A tyrosine on a helix of the target, a putative TIGR02646 family protein from Leptotrichia, sat amid hydrophobic and acidic neighbours at the site this nanobody faced. No binding was measured: every structure and outcome here came from a computational prediction.

Target sequence: MITEIFLTSCSDENTCGHWKQSDWDNKLFINPVEENPEEYFSYSIRTGKIIPKEEIGLKYEKAIKTIEILNLNENKLCEYRKKYINQIINSIRNFKNDDEKIEIINYFDELPTLKKFLIGNIKIL

Starting nanobody, numbered sequentially rather than by an antibody scheme: QVQLVESGGGLVQAGGSLRLSCAASGSISKSSSRGWYRQAPGKQRDFLAVIFPSGVSIYADSVKGRFTISRDNAKNTAYLQMNSLKVEDTAVYYCAAKDPRKGRRRYWGQGTQVTVSS

Structure prediction before any mutation:
Amino acid sequence: MITEIFLTSCSDENTCGHWKQSDWDNKLFINPVEENPEEYFSYSIRTGKIIPKEEIGLKYEKAIKTIEILNLNENKLCEYRKKYINQIINSIRNFKNDDEKIEIINYFDELPTLKKFLIGNIKIL
Amino acid sequence: QVQLVESGGGLVQAGGSLRLSCAASGSISKSSSRGWYRQAPGKQRDFLAVIFPSGVSIYADSVKGRFTISRDNAKNTAYLQMNSLKVEDTAVYYCAAKDPRKGRRRYWGQGTQVTVSS
């Protein structure tokens, strides 16, 4: 789609490709101030990796590019997210009541997007 | 005006016990959770335990089995019983209260020093 517009504009052969490629890269960057990360990202509970929520399409491409540019799965970040996930899972393990589990999860202030993900997946925790 | 005051800190030998108290004054709601944290020099503040109004309590793995959190709603006071103390438990201990109606706002006490000697 953007590539089609880029290729259409690049029918002028060599010079158009350089200019249009720069514009294409800007459209793949997720602006966290203007866009909701919950639309783009999910998490691996086991590994602590942040992953694309979609498997194909523009949202997938923007998520992959953002993860790459910002190095969101650098080893220390993954270990930090994994430690946080395990702390929460171990804290809620012995409770059946989802309201109690949500109360426990909400007590911790760190990693608000991951926290929302865990609350949204409370049934499989 | 919400105010939390820790007491019960001091010097204790390894293997010993201390009981910390956190008295709350002002309008701290009984619906607020009560928590304990600690901070050693040059380190970040670490979560230790929290007790909810329901009586549900959770602990950090590092203190589970040695520390017990409790609360007395009539006195608006929370307690941390610390047993089998180790030198690495040496820190400033902070009480906290969090009201679920007030979003992320957490009220802190001024801290009490606990020093565990070998």
């Amino acid at each position: 789609m953007i590539t089609e517009i880029f290729l259409t504009s690049c029918s002028d052969e060599n010079t158009c490709g350089h200019w249009k490629q720069s514009d294409w890269d800007n459209k793949l960057f997720i602006n966290p101030v203007e866009e909701n990360p919950e639309e783009y990202f999910s998490y691996s509970i086991r590994t602590g990796k942040i992953i694309p929520k979609e498997e194909i399409g523009l949202k997938y491409e923007k998520a992959i590019k953002t993860i790459e540019i910002l190095n969101l799965n650098e080893n220390k970040l993954c270990e930090y997210r994994k430690k946080y996930i395990n702390q929460i899972i171990n804290s809620i393990r012995n409770f059946k009541n989802d309201d109690e589990k949500i109360e426990i999860i909400n007590y911790f202030d760190e990693l608000p997007t991951l926290k929302k993900f865990l609350i949204g997946n409370i049934k499989i925790l | 005006q919400v105010q939390l005051v820790e007491s019960g800190g001091g010097l204790v030998q390894a293997g010993g016990s201390l009981r910390l108290s956190c008295a709350a004054s002002g309008s701290i709601s009984k619906s607020s959770s009560r928590g304990w944290y600690r901070q050693a020099p040059g380190k970040q503040r670490d979560f230790l335990a929290v007790i909810f109004p329901s009586g549900v309590s959770i602990y950090a793995d590092s203190v589970k089995g040695r520390f017990t959190i409790s609360r007395d709603n009539a006195k608006n006071t929370a307690y941390l019983q610390m047993n089998s103390l180790k030198v690495e438990d040496t820190a400033v201990y902070y009480c906290a209260a969090k009201d679920p109606r007030k979003g992320r706002r957490r009220y802190w006490g001024q801290g009490t020093q606990v020093t565990v000697s070998s």

That tyrosine, the target's Tyr107, touched all three of the binder's CDR loops and its framework residues Tyr37 and Phe47. Below, replaced residues always belong to the binder, and the residues they contact belong to the target.

## Round 1

Leucine went in place of Val50, threonine in place of Ile58 and tyrosine in place of Arg104. In CDR2, Val50 had rested against Tyr107, and Ile58 against Ser91, Ile104 and Phe108; Arg104, in CDR3, had grazed Asp109.

Against the running best, these replacements were predicted to leave a poorer binder. No reliable pose emerged, though polar threonine may have suited the hydrophobic patch badly.

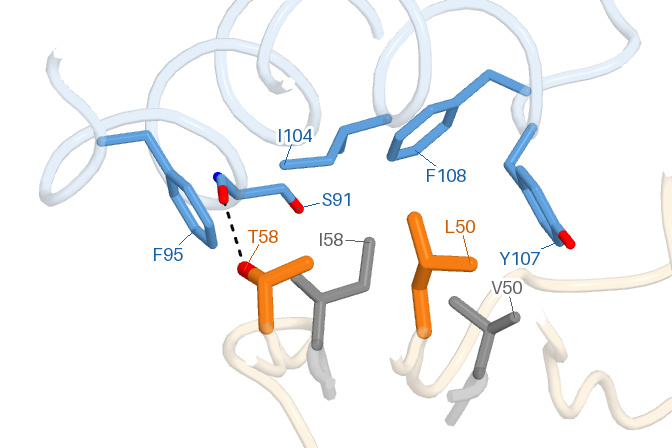
Thr58 and Leu50 near the target's Ile104, Tyr107 and Phe108, with old side chains gray, new ones orange and target residues blue. The close-ups each come from a single predicted structure, whose polar contacts are dashed; the text counts only contacts that most of the models share.

## Round 2

Histidine replaced Val56, which had touched Phe95; lysine replaced Arg104; and valine replaced Arg106, a CDR3 residue that had contacted Tyr107 and paired with Asp109.

The replacements severely compromised predicted affinity. The pose was uncertain, but valine could not have kept that salt bridge.

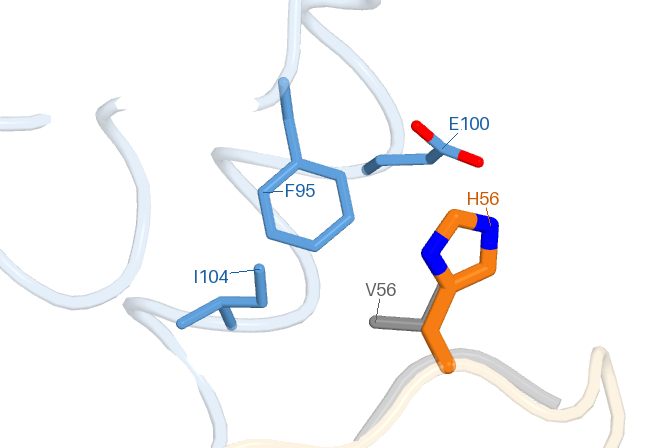
His56, overlaid on the earlier pose, near the target's Phe95, Glu100 and Ile104.

## Round 3

Phenylalanine took the place of CDR1's Gly35, which had brushed Tyr107, and lysine that of Arg106, Asp109's partner.

Modelled binding trailed far behind the running best, without a dependable pose. Lysine preserved the charge, so crowding by the new ring or loss of arginine's reach may have mattered.

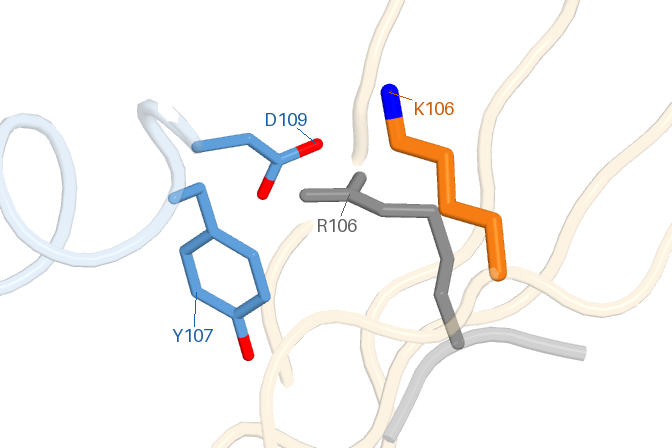
Lysine in place of Arg106, by the target's Tyr107 and Asp109.

## Round 4

CDR2 received alanine in place of Val50, lysine in place of Phe52 and glutamine in place of Ile58. Phe52 had lain against Glu103, Ile104 and Tyr107, between the other two hydrophobic contacts.

The predicted result was a much poorer binder with no settled placement. Stripping so much nonpolar surface probably left the target's helix poorly covered.

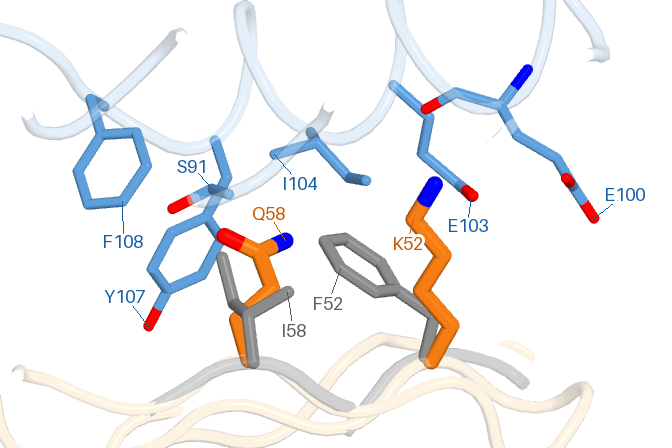
Gln58 and Lys52, overlaid on the earlier pose, near the target's Glu103, Ile104, Tyr107 and Phe108.

## Round 5

Isoleucine replaced Val50, beside Tyr107, and glutamate replaced Arg104, near Asp109.

Expected affinity fell sharply, and the pose was unresolved. Glutamate may have repelled the aspartate, or isoleucine crowded the tyrosine.

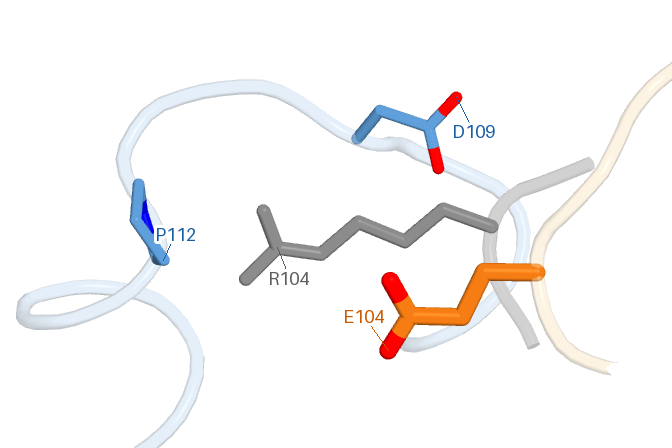
Glu104, overlaid on the earlier pose, near the target's Asp109 and Pro112.

## Round 6

Lysine went in place of CDR1's Ser33, which had touched Tyr107, and methionine in place of Ile58, over Ile104 and Phe108.

Predicted binding trailed the running best. No trustworthy pose showed why, though lysine may have been too long for serine's space.

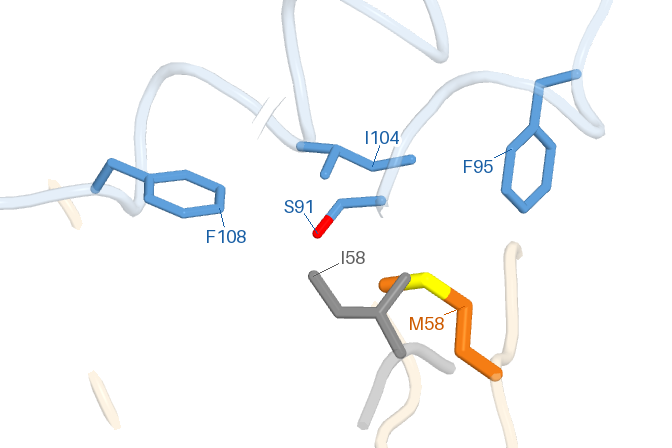
Methionine in place of Ile58, by the target's Ser91, Phe95, Ile104 and Phe108.

## Round 7

Alanine replaced Ser33, and leucines replaced Phe52 and Ile58. Between them, the old residues had covered Ser91, Glu103, Ile104, Tyr107 and Phe108.

Predicted binding was essentially unchanged, and the starting design remained the running best. Ala33 and Leu52 kept their predecessors' partners, while Leu58 settled on Phe95 and Ile104. The binder's Ser54 gained hydrogen bonds to Glu103, but its Phe47 left Tyr107 and Phe108, so gains and losses perhaps cancelled.

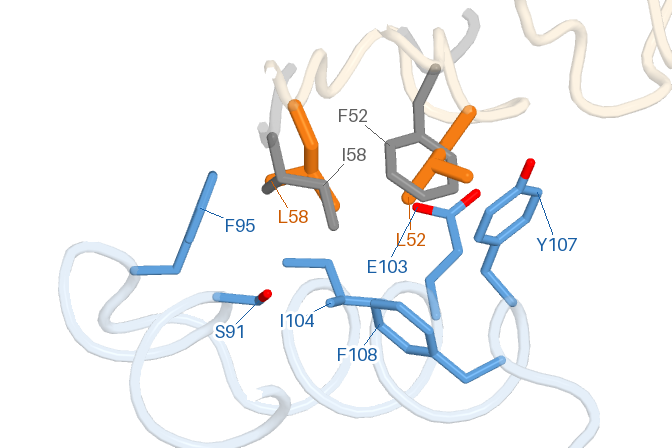
Leu58 and Leu52 near the target's Phe95, Glu103, Ile104 and Tyr107.

## Round 8

Leucine took the place of Gly35 and tyrosine that of Arg104, both formerly in glancing contact, with Tyr107 and Asp109 respectively.

Modelled affinity suffered heavily, leaving no credible pose. As in round 3, a large side chain at position 35 may have obstructed the target's tyrosine.

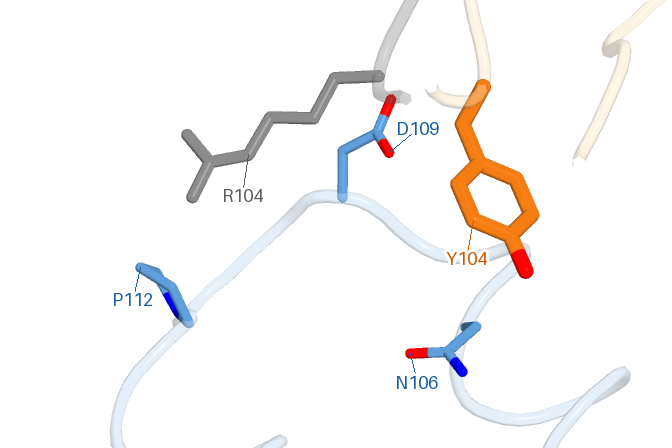
Tyr104, overlaid on the earlier pose, near the target's Asn106, Asp109 and Pro112.

## Round 9

Arginine went in place of Val56, which had touched only Phe95, and alanine in place of neighbouring Ser57, which had no lasting contact.

Predicted binding surpassed the running best, and both replacements were carried forward. Arg56 lay along Phe95 and Ile104 and formed salt bridges with Glu100 and Glu103, while Ala57 made no steady contact and Ile58 lost Phe108. Arginine probably suited this boundary, its stem covering hydrophobic surface and its tip reaching the acids, although it was not tested alone.

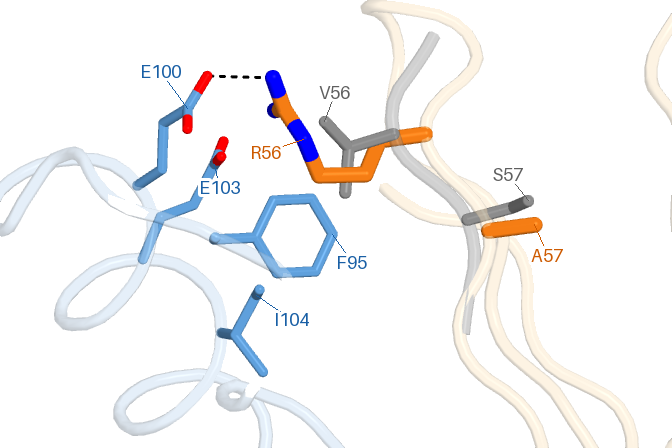
Arg56 and Ala57 near the target's Phe95, Glu100, Glu103 and Ile104.

## Round 10

Leucines replaced Ser32 and Phe52, and arginine replaced Lys98. Ser32, in CDR1, had lacked a steady partner; Phe52 had covered Glu103, Ile104 and Tyr107; and Lys98, in CDR3, had hydrogen-bonded to the backbone of Asn106 and Tyr107 and paired with Asp109.

The prediction was a far better binder, which became the running best with all three replacements. The pose shifted: Arg98 paired with Glu103 and lay against Asn106 and Tyr107, while Leu52 left Tyr107 and added Phe95 and Glu100. Leu32 found no regular partner, but the binder's Ser33 now hydrogen-bonded to Glu103 and Tyr107. This reorganized network probably helped, though no single replacement could be credited.

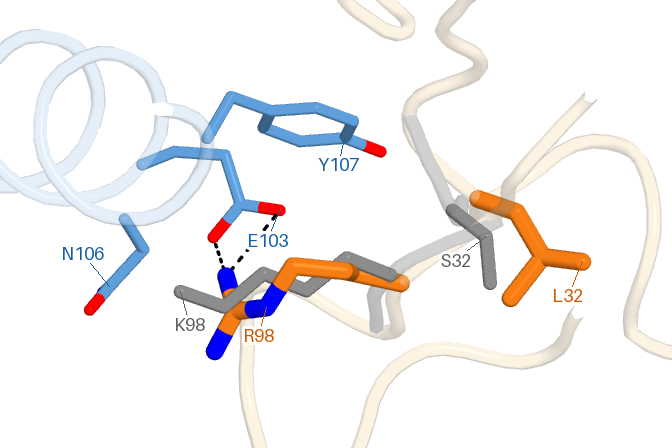
Arg98 and Leu32 near the target's Glu103, Asn106 and Tyr107, with the old binder overlaid on the new pose.

## Round 11

Methionine replaced Val50, against Tyr107, and isoleucine replaced Arg56, which by then touched Phe95, paired with Glu100 and hydrogen-bonded to Asn94's backbone.

Predicted affinity dropped steeply, with no convincing pose. Isoleucine could supply neither polar interaction, and methionine may have fitted poorly.

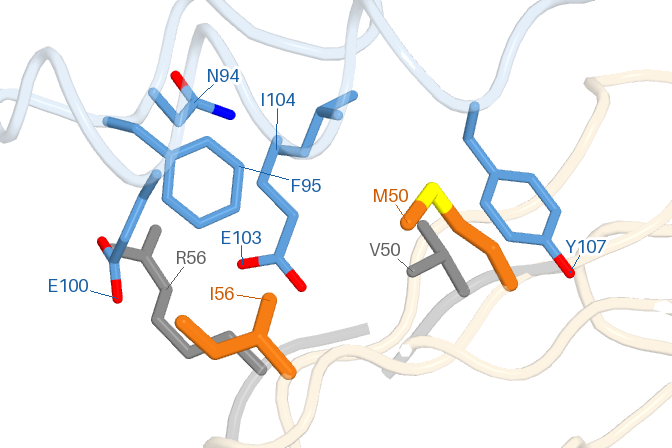
Ile56 and Met50 near the target's Asn94, Phe95, Glu100 and Tyr107.

## Round 12

Threonine went in place of Val50, which lay against Tyr107, and isoleucine in place of CDR3's Ala97, which skimmed it.

Computed binding fell far short of the running best, and the placement was unreliable. Added polarity or added bulk beside the ring could have been responsible.

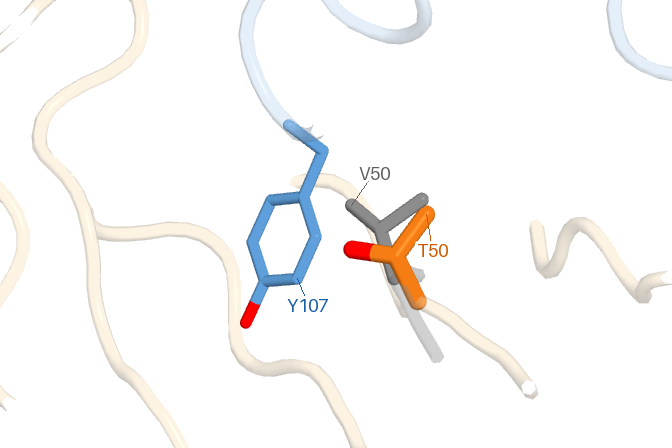
Threonine in place of Val50, by the target's Tyr107.

## Round 13

Alanine replaced Val50, Tyr107's neighbour, and arginine replaced CDR3's Pro100, which had rested on Glu103.

This was predicted to leave a poorer binder. Both new residues kept those partners, but Arg100 formed no salt bridge. The binder's Arg98 lost its pairing with Glu103, its Ser54 lost a hydrogen bond to Glu100, and its Asp46 approached the like-charged Glu110. These changes apparently outweighed new contacts with Tyr107 and Phe108; proline may have been bracing the loop.

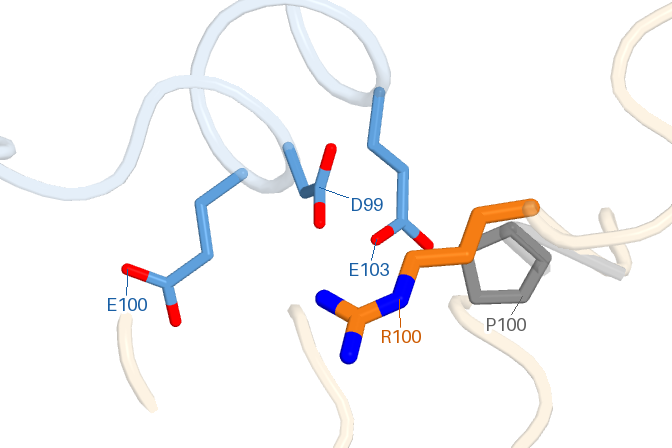
Arginine in place of Pro100, by the target's Asp99, Glu100 and Glu103.

## Round 14

Alanine took the place of Ser33, now hydrogen-bonded to Glu103 and Tyr107, and leucine that of Ile58, on Ser91, Phe95 and Ile104.

The pair greatly weakened modelled affinity and gave no firm pose. Both had been tolerated in round 7, before serine acquired those bonds, suggesting that its hydroxyl had since become important.

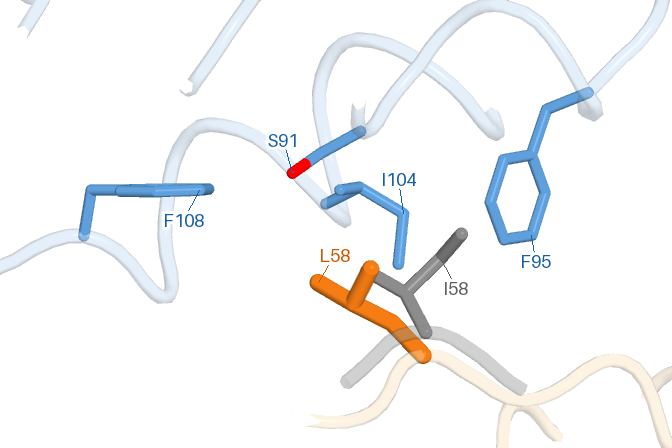
Leucine in place of Ile58, by the target's Ser91, Phe95, Ile104 and Phe108.

## Round 15

Leucine replaced Ser33 and tyrosine replaced Arg98, both of which had engaged Glu103 and Tyr107.

Expected binding lagged far behind the running best. The pose was doubtful, but removing a hydroxyl and a positive charge plausibly deprived Glu103 of its polar partners.

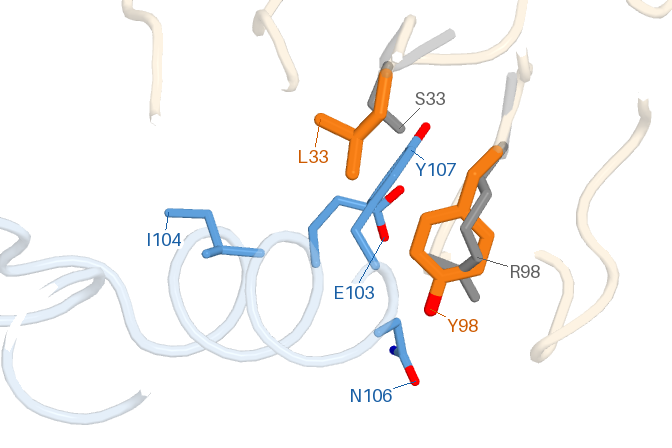
Tyr98 and Leu33, overlaid on the earlier pose, near the target's Glu103, Asn106 and Tyr107.

## Round 16

Tyrosine went in place of Arg56, Glu100's partner, and phenylalanine in place of Ile58; both old residues had touched Phe95.

A much poorer binder was predicted, with no well-defined pose. The rings may have crowded each other, and tyrosine could not replace the salt bridge.

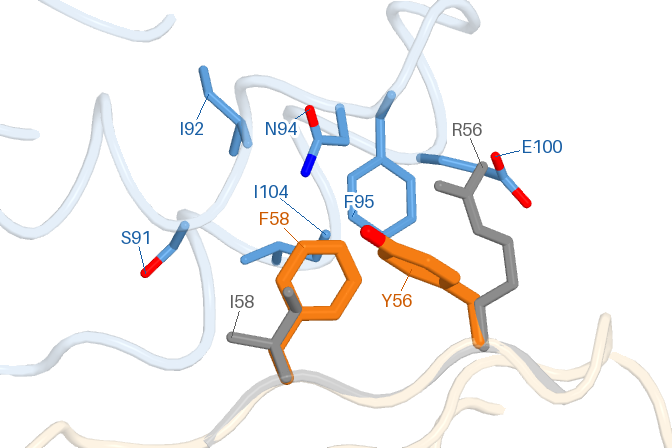
Phe58 and Tyr56, overlaid on the earlier pose, near the target's Phe95, Glu100 and Ile104.

## The overall best

The round 10 design, carrying Leu32, Leu52, Arg56, Ala57 and Arg98, finished best, with a confidently modelled interface and predicted binding far above the start.

Final sequence: QVQLVESGGGLVQAGGSLRLSCAASGSISKSLSRGWYRQAPGKQRDFLAVILPSGRAIYADSVKGRFTISRDNAKNTAYLQMNSLKVEDTAVYYCAARDPRKGRRRYWGQGTQVTVSS

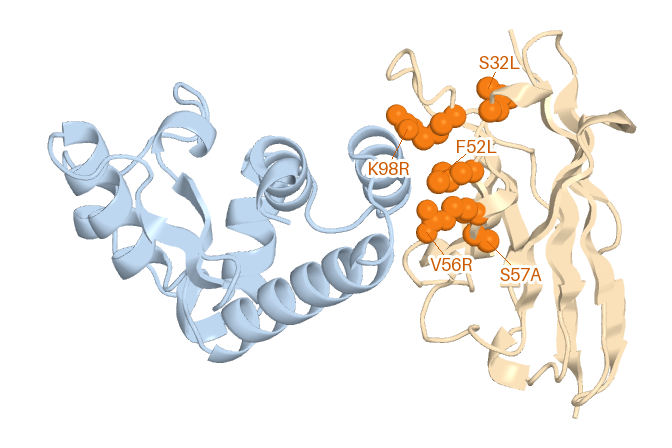
The final complex, with target pale blue, binder pale orange and changed side chains as orange spheres.

The predictions favored enclosing the target's Tyr107 with the binder's aromatic Tyr37 and Phe47, compact Val50 and small Gly35 and Ala97. Every variant altering Val50 fared worse, though always alongside other replacements. The target's Phe95 and Ile104 suited the branched hydrophobic side chains of the binder's Leu52 and Ile58.

Around that core, the predictions favored binder arginines facing target acids: Arg56 at Glu100, Arg98 at Glu103, and Arg45 and Arg106 at Asp109, supported by hydrogen bonds from the binder's Ser33 and Ser54. They argued against crowding the target's tyrosine, putting polar residues at binder position 58, or removing the partners of those acids.